# Nanobody edits at a helical face of RteC

The starting design is a 119-residue nanobody (VHH) that sets all three CDR loops against a mostly helical surface of the RteC protein from Flavobacteriaceae.

Target sequence, possibly one domain of the protein: MNEEKLFKYISFLKAEFARHSYDEYIDEDEINQLNIEIRRFKKYVIDSTIISDAFKQEIYKVDFNLEETRHNRSKPSIFFWLFGGDYGKRYAEQENRKNRFQKLSNDLENLEFRLKAM

Starting nanobody: QVQLQESGGGLVQAGGSLRLSCAASGTIISNYNMGWYRQAPGKQREWVAGILADGDTDYADFVKGRFTISRDNAKNTVFLQMNSLKPEDTAVYYCNRMLSLFGSSKGPWGKGTQVTVSS

Predicted structure:
Amino acid sequence: MNEEKLFKYISFLKAEFARHSYDEYIDEDEINQLNIEIRRFKKYVIDSTIISDAFKQEIYKVDFNLEETRHNRSKPSIFFWLFGGDYGKRYAEQENRKNRFQKLSNDLENLEFRLKAM
Amino acid sequence: QVQLQESGGGLVQAGGSLRLSCAASGTIISNYNMGWYRQAPGKQREWVAGILADGDTDYADFVKGRFTISRDNAKNTVFLQMNSLKPEDTAVYYCNRMLSLFGSSKGPWGKGTQVTVSS
């Protein structure tokens, strides 16, 4: 029962992180909701009596901090691009965000694989 | 822009069945965690069932064994098969992306599809 919910949370978060890795722009309200879901996931992990403490430590090593992903919150206007917006900074922030979400999705996929092999 | 359209509601007698459809455009629906929600008059919208991007499903306790969520990727459509309907199932039904596991989703919401179950 608690293990079933844990697997569902991993699957849910994996899919959310994957789709965010392809989004060009961020919806701040969606990130706020994702933080809520991450906290709920961590509570399921803390409360679990089925998962070994060693495996819980592997979950705790995943860096779920999403604050750096809040850059590029909205689509830039055509005037931003036409009038010399900082392309390099905006592009770097966008790529950093995508890579962050890709890593999180991969981390959860690896956790899911290891948990199923137990 | 993702667009979702609910259909398939109607008036049915208690014990009857309906199949709801959630047709998507502007995206590939199988990339999302998708859910069905319902709202009865004077009540808060509540989660009914979900289908995750990987195909895993789950249901609220009040519909387990009676409702089945499914997805047809070729039609880009999510379905809710509702069997053994009860008057308590009367509500407007909505589909949306699941931004919360087992909780409320964030809008925007469509018009939904009305399900009315008579005794």

Residues are numbered sequentially along each chain, not by an antibody scheme. In CDR1, Y32 and N33 meet target R19 and F12, respectively. CDR2 lies over target K8, S11 and F12, while CDR3 reaches from target Y9 and F12 across to the charged D29, E30, E37 and R40.

All structures and outcomes here come from computational prediction and assessment of the interface, not from measurement. Each mutant is built on the running best, initially the starting design, and compared with it.

## 1. N31Q + L101Q

N31Q + L101Q ranks far worse and is dropped. In the starting design, CDR1's N31 only grazes target R19, whereas CDR3's L101 rests against target Y9 and F12 and hydrogen-bonds through its backbone to E37. The mutant has no reliable predicted placement. A polar amide probably suits those aromatic rings less well than leucine, though the two edits cannot be separated.

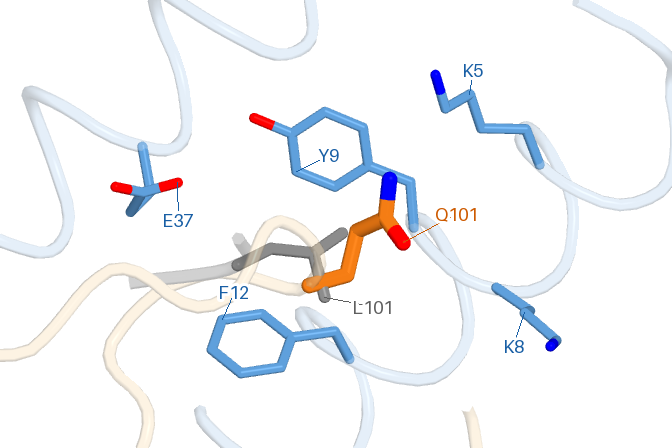
L101Q beside target K5, K8, Y9, F12 and E37, with the old side chain gray, the new one orange and target residues blue. Each close-up shows one of several predicted models, with close polar atoms joined by dashes; only those that persist from model to model count as bonds in the text.

## 2. L52E + D56E

With L52E + D56E in CDR2, the design ranks far worse, and neither edit is kept. Binder L52 normally covers target S11 and F12, and binder D56 forms a salt bridge with target K8. The new contacts are uncertain. D56E preserves the charge, so the likelier problem is L52E bringing a carboxylate to a nonpolar ring.

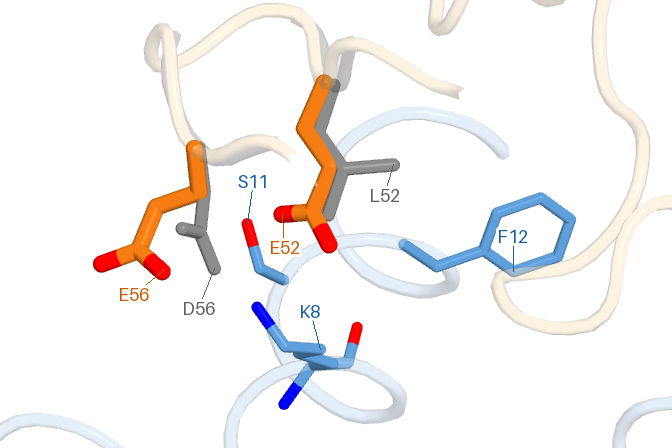
L52E + D56E laid onto the earlier pose, near target K8, S11 and F12.

## 3. N33G + M98K

The N33G + M98K mutant ranks far worse and is set aside. Binder N33 lies against target F12 and hydrogen-bonds to its backbone, while CDR3's M98 brushes target F12 and E16. Glycine removes the bonding side chain and lysine adds charge near the ring. Either could explain why no dependable complex is predicted.

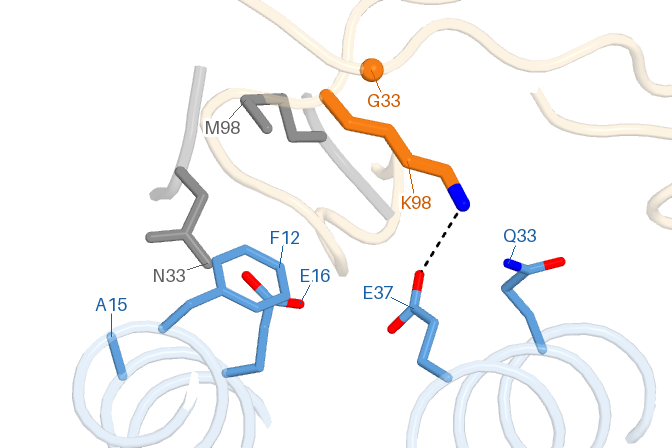
N33G + M98K with target F12, A15, E16, Q33 and E37.

## 4. D58T + S100G

Combining D58T + S100G ranks far worse, so the starting design stays. CDR2's D58 leans on target K8, and CDR3's S100 hydrogen-bonds to target E37 and R40. The mutant cannot be placed with confidence. It lacks both an acid near the lysine and the serine hydroxyl, and glycine may also loosen CDR3.

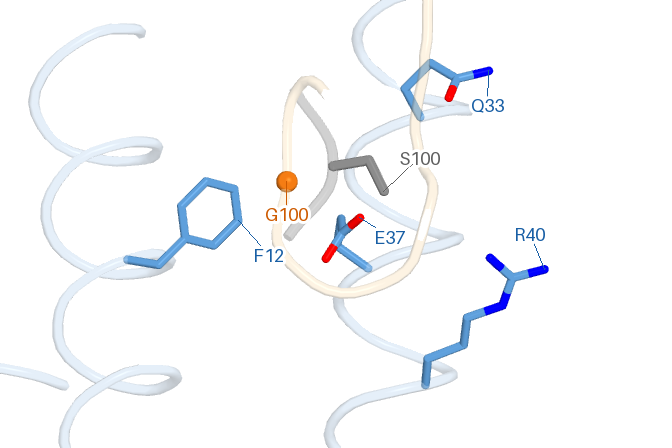
S100G among target F12, Q33, E37 and R40.

## 5. N33Q + L99F

N33Q + L99F ranks about level with the running best and is not carried forward. Binder Q33 keeps asparagine's contacts with target F12 and adds a hydrogen bond to target E16. In CDR3, F99 only skims the target, as leucine does.

Elsewhere, binder L52 and D58 gain contacts with target lysines, and binder D54 no longer sits near the like-charged target E112, but binder D56 and K106 lose their salt bridges. The gains and losses may cancel.

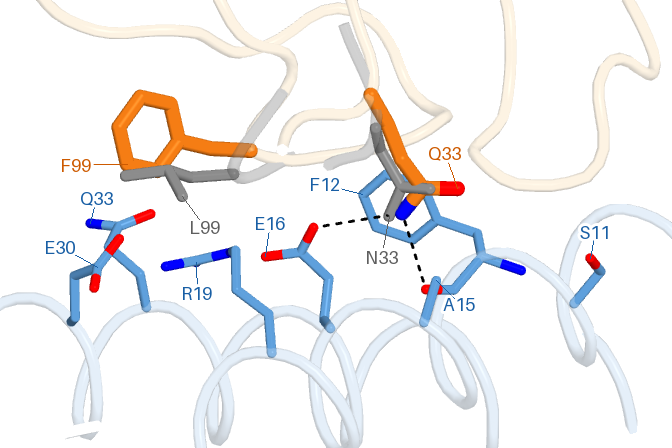
N33Q + L99F with target residues including F12, E16, R19 and E30.

## 6. L101F + K106L

The CDR3 pair L101F + K106L ranks better and becomes the running best. Binder F101 retains the packing against target Y9 and F12 and the backbone hydrogen bond to E37, and it also reaches target K8. Binder L106 gives up lysine's salt bridge to target D29 but lies against both D29 and Q33.

In CDR2, L52 now touches target K8, and D58 forms salt bridges with target K5 and K8 as D56 loses its own. Binder D54 also escapes target E112. Fuller coverage of the aromatic patch by phenylalanine is a plausible benefit, but the gain belongs to the pair.

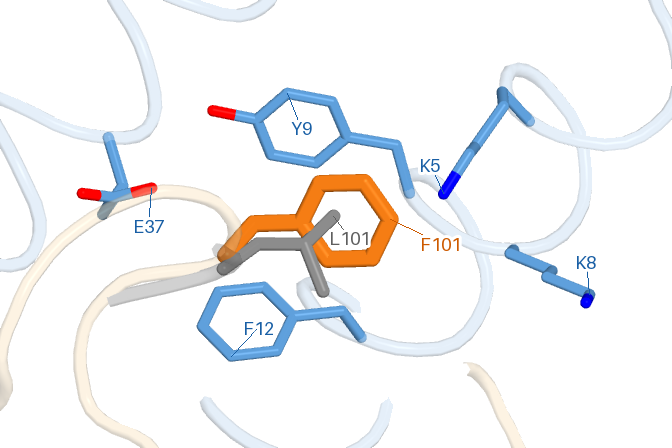
L101F against target K5, K8, Y9, F12 and E37.

## 7. A53I + R97K

Adding A53I + R97K makes the design rank worse, and both edits are discarded. CDR2's I53 turns a glancing contact with target A15 into real packing. CDR3's K97, like arginine, forms a salt bridge with target E30 while sitting near the positive target R19. These contacts do not explain the decline.

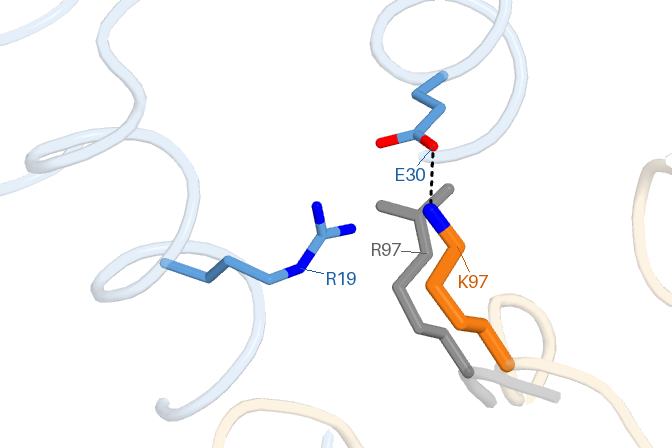
R97K with target R19 and E30.

## 8. N33K + L52I

N33K + L52I ranks far worse, leaving the running best unchanged. Both original residues touch target F12, with binder N33 also bonding to its backbone and binder L52 reaching target K8. No trustworthy arrangement emerges for the mutant. A long, charged lysine may fail to replace the amide, or isoleucine's branch near the backbone may fit poorly.

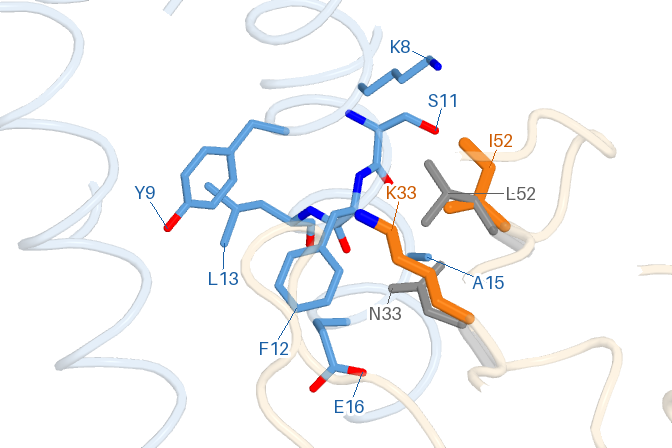
N33K + L52I overlaid on the earlier pose, with target residues including K8, S11, F12 and E16.

## 9. R97D + S100G

A mutant carrying R97D + S100G ranks far worse and is not retained. Its position on the target is unresolved, but both edits remove groups that make polar contacts. Aspartate would face target E30 with a like charge where arginine makes a salt bridge, and glycine has no hydroxyl for target E37 and R40. Any relief of repulsion from target R19 is apparently too little to compensate.

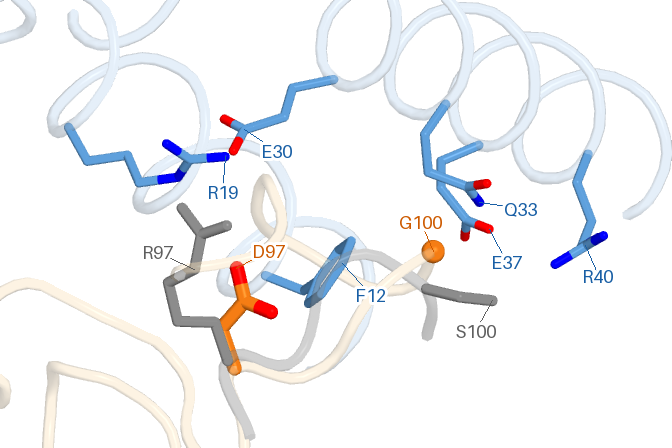
R97D + S100G on the earlier pose, with target F12, R19, E30, Q33, E37 and R40.

## 10. F101S + F102N

With F101S + F102N, the nanobody ranks far worse, so both phenylalanines stay. Binder F101 covers target K8, Y9 and F12, and its CDR3 neighbour F102 meets target Y9 and Y44. The mutant yields no convincing complex, probably because small polar side chains cannot bury this aromatic surface.

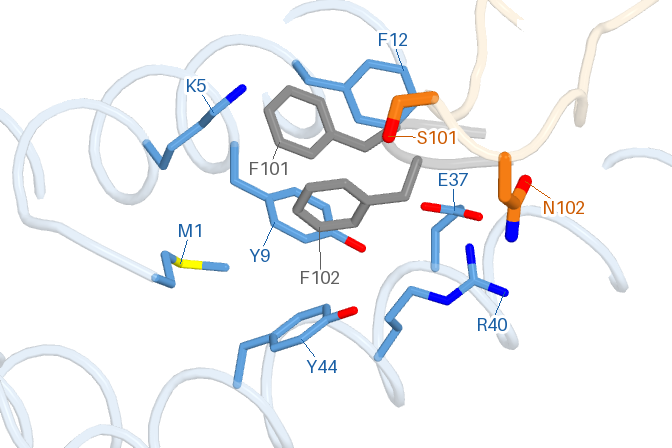
F101S + F102N laid onto the earlier pose, with target residues including K5, Y9, F12 and Y44.

## 11. Y32F + G103H

Y32F + G103H ranks far worse and is dropped. Binder Y32 rests on target R19, while CDR3's G103 has no consistent target contact. The mutant's placement is uncertain, and the old contacts offer little explanation. The tyrosine hydroxyl may matter, or the loop may need a backbone shape that glycine adopts more easily than histidine.

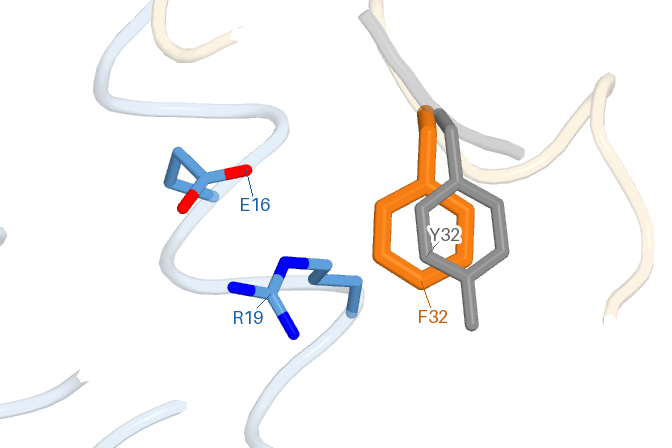
Y32F superimposed on the earlier pose, beside target E16 and R19.

## 12. T57I + S100T

The T57I + S100T mutant ranks far worse, and neither edit carries forward. CDR2's I57 keeps the backbone hydrogen bond to target K8. Binder T100 presses against target Q33 and E37 but loses serine's hydrogen bonds to E37 and R40, and binder L52 loses its packing against target K8. Threonine's extra methyl may keep the hydroxyl from pointing at its partners, although T57I could contribute too.

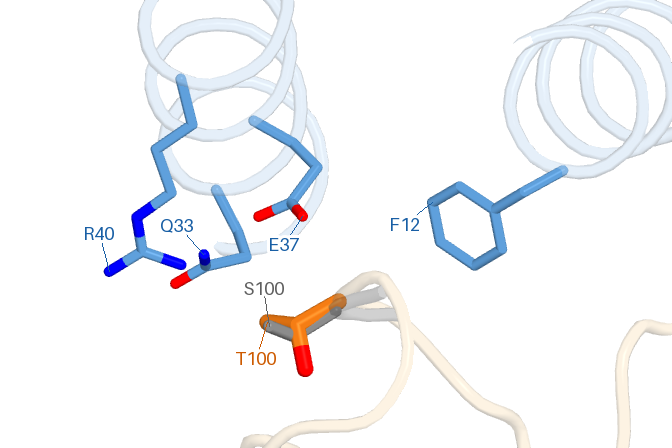
S100T with target F12, Q33, E37 and R40.

## 13. F101L + L106I

Introducing F101L + L106I ranks far worse, and the running best holds. The edits remove the ring lying on target K8, Y9 and F12 and reshape the side chain beside target D29 and Q33. No reliable new contacts can be read. Since the starting design accommodates L101, the size of the drop may reflect I106 or the combination.

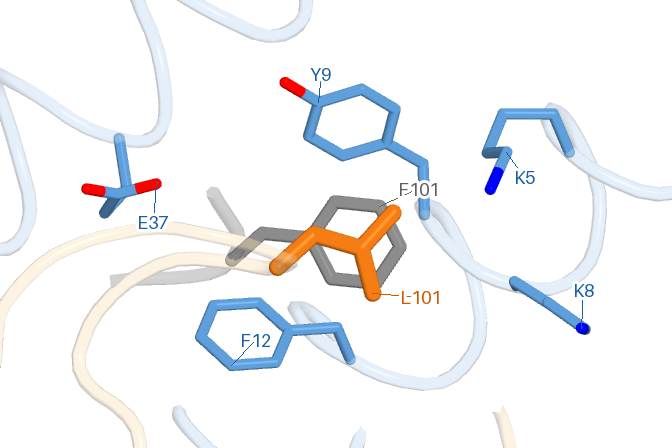
F101L near target K5, K8, Y9, F12 and E37.

## 14. D56S + S104D

D56S + S104D ranks better, and both edits join the running best. Binder D56, by now without its salt bridge, lies against target K8, which the new serine only brushes. CDR3 position 104 has no persistent target contact as either serine or aspartate. Binder L106 gains packing against target E30, hinting at a small loop adjustment, but the contacts give no clear cause.

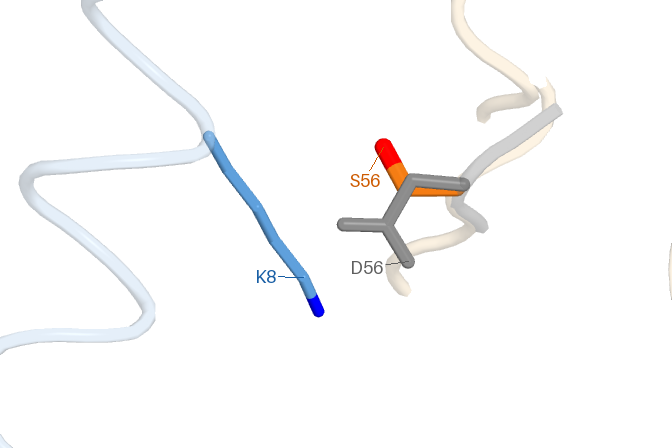
D56S beside target K8.

## 15. N33Q + S100F

The design with N33Q + S100F ranks far worse and is set aside. The edits alter the hydrogen-bonding partners of target F12 and E37, and the resulting complex is not confidently modelled. Binder Q33 preserves the contacts with target F12 in mutant 5, so suspicion falls mainly on S100F, which puts a bulky ring where a small hydroxyl sits among charged residues.

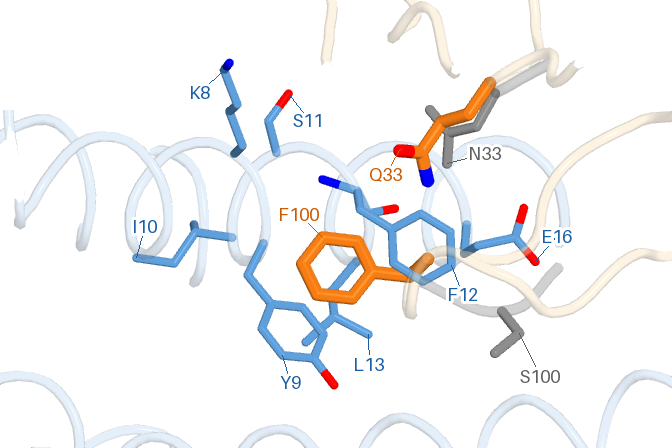
N33Q + S100F on the earlier pose, with target residues including Y9, S11, F12 and E16.

## 16. L52R + D58I

L52R + D58I ranks far worse, and neither edit is kept. Binder L52 sits against target K8 and F12, and binder D58 both touches that lysine and forms a salt bridge with it. The mutant has no well-defined placement. Adding a positive charge near target K8 while removing its acidic partner is likely unfavorable.

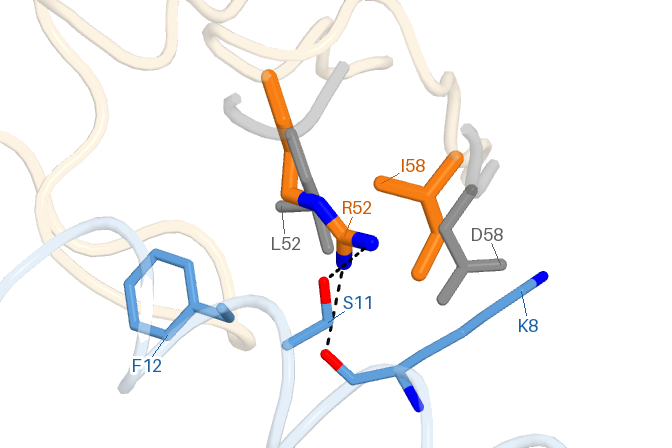
L52R + D58I with target K8, S11 and F12.

## 17. A53V + F102W

With A53V + F102W, the design ranks better and becomes the running best. Binder V53 settles against target A15, which alanine hardly reaches. Binder F102 at this stage contacts target K5 and Y9. Tryptophan keeps both, extends to target R40 and Y44, and hydrogen-bonds to Y9, consistent with its larger ring and NH donor.

Nearby, binder D104 gains a hydrogen bond to target Q33 and a salt bridge with R40, though it also approaches the acidic E37. Packing is lost between binder D58 and target K8, and between binder L106 and target E30. Tryptophan makes the more visible change, but neither edit is tested alone.

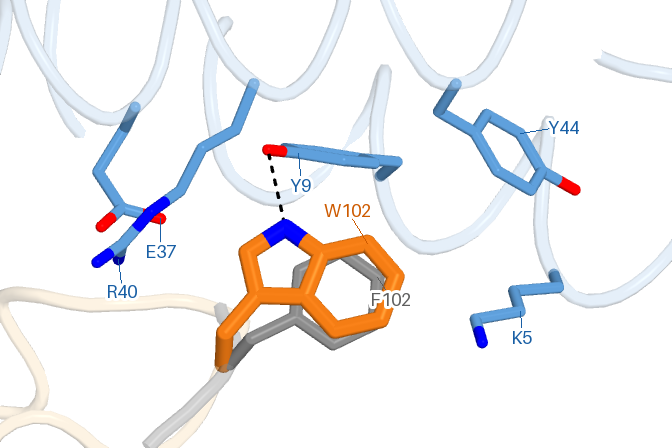
F102W among target K5, Y9, E37, R40 and Y44.

## The final design

The overall best carries A53V + D56S + L101F + F102W + S104D + K106L. It ranks far better than the start, and its interface is predicted with confidence.

Final nanobody: QVQLQESGGGLVQAGGSLRLSCAASGTIISNYNMGWYRQAPGKQREWVAGILVDGSTDYADFVKGRFTISRDNAKNTVFLQMNSLKPEDTAVYYCNRMLSFWGDSLGPWGKGTQVTVSS

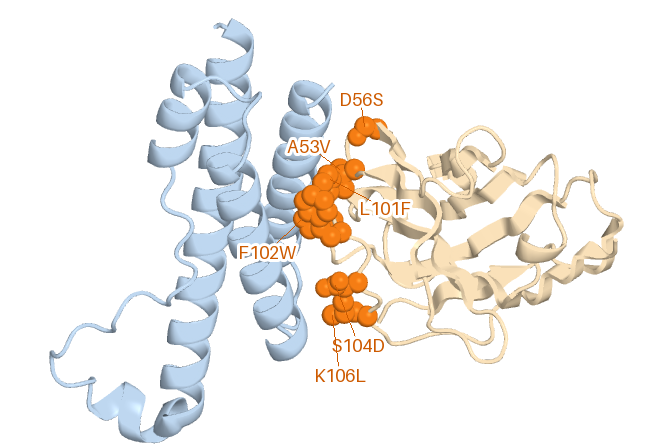
The whole final complex, with the target pale blue, the binder pale orange and side chains that differ from the start as orange spheres.

## What this target wants from a binder

The predictions favor large aromatic side chains in CDR3, with F101 and W102 together covering target Y9, F12, Y44 and the neighbouring lysines. Around target F12, they favor leucine at binder position 52 and an amide at 33, with Y32 alongside on target R19 and D23.

On the charged side of the site, the favored binder has a small serine at 100 bonding to target E37, arginine at 97 pairing with target E30, and aspartate at 104 meeting target R40 and Q33. Binder V53, S56 and L106 add packing against target A15, K8 and Q33, respectively.

The predictions argue against polar replacements at binder positions 101 and 102, charge at 52, glycine or lysine at 33, and removing or enlarging the side chain at 100. Even conservative edits such as R97K, L52I, L106I and Y32F appear in mutants that rank worse. Because every edit comes with a partner, these preferences for single positions remain inferences.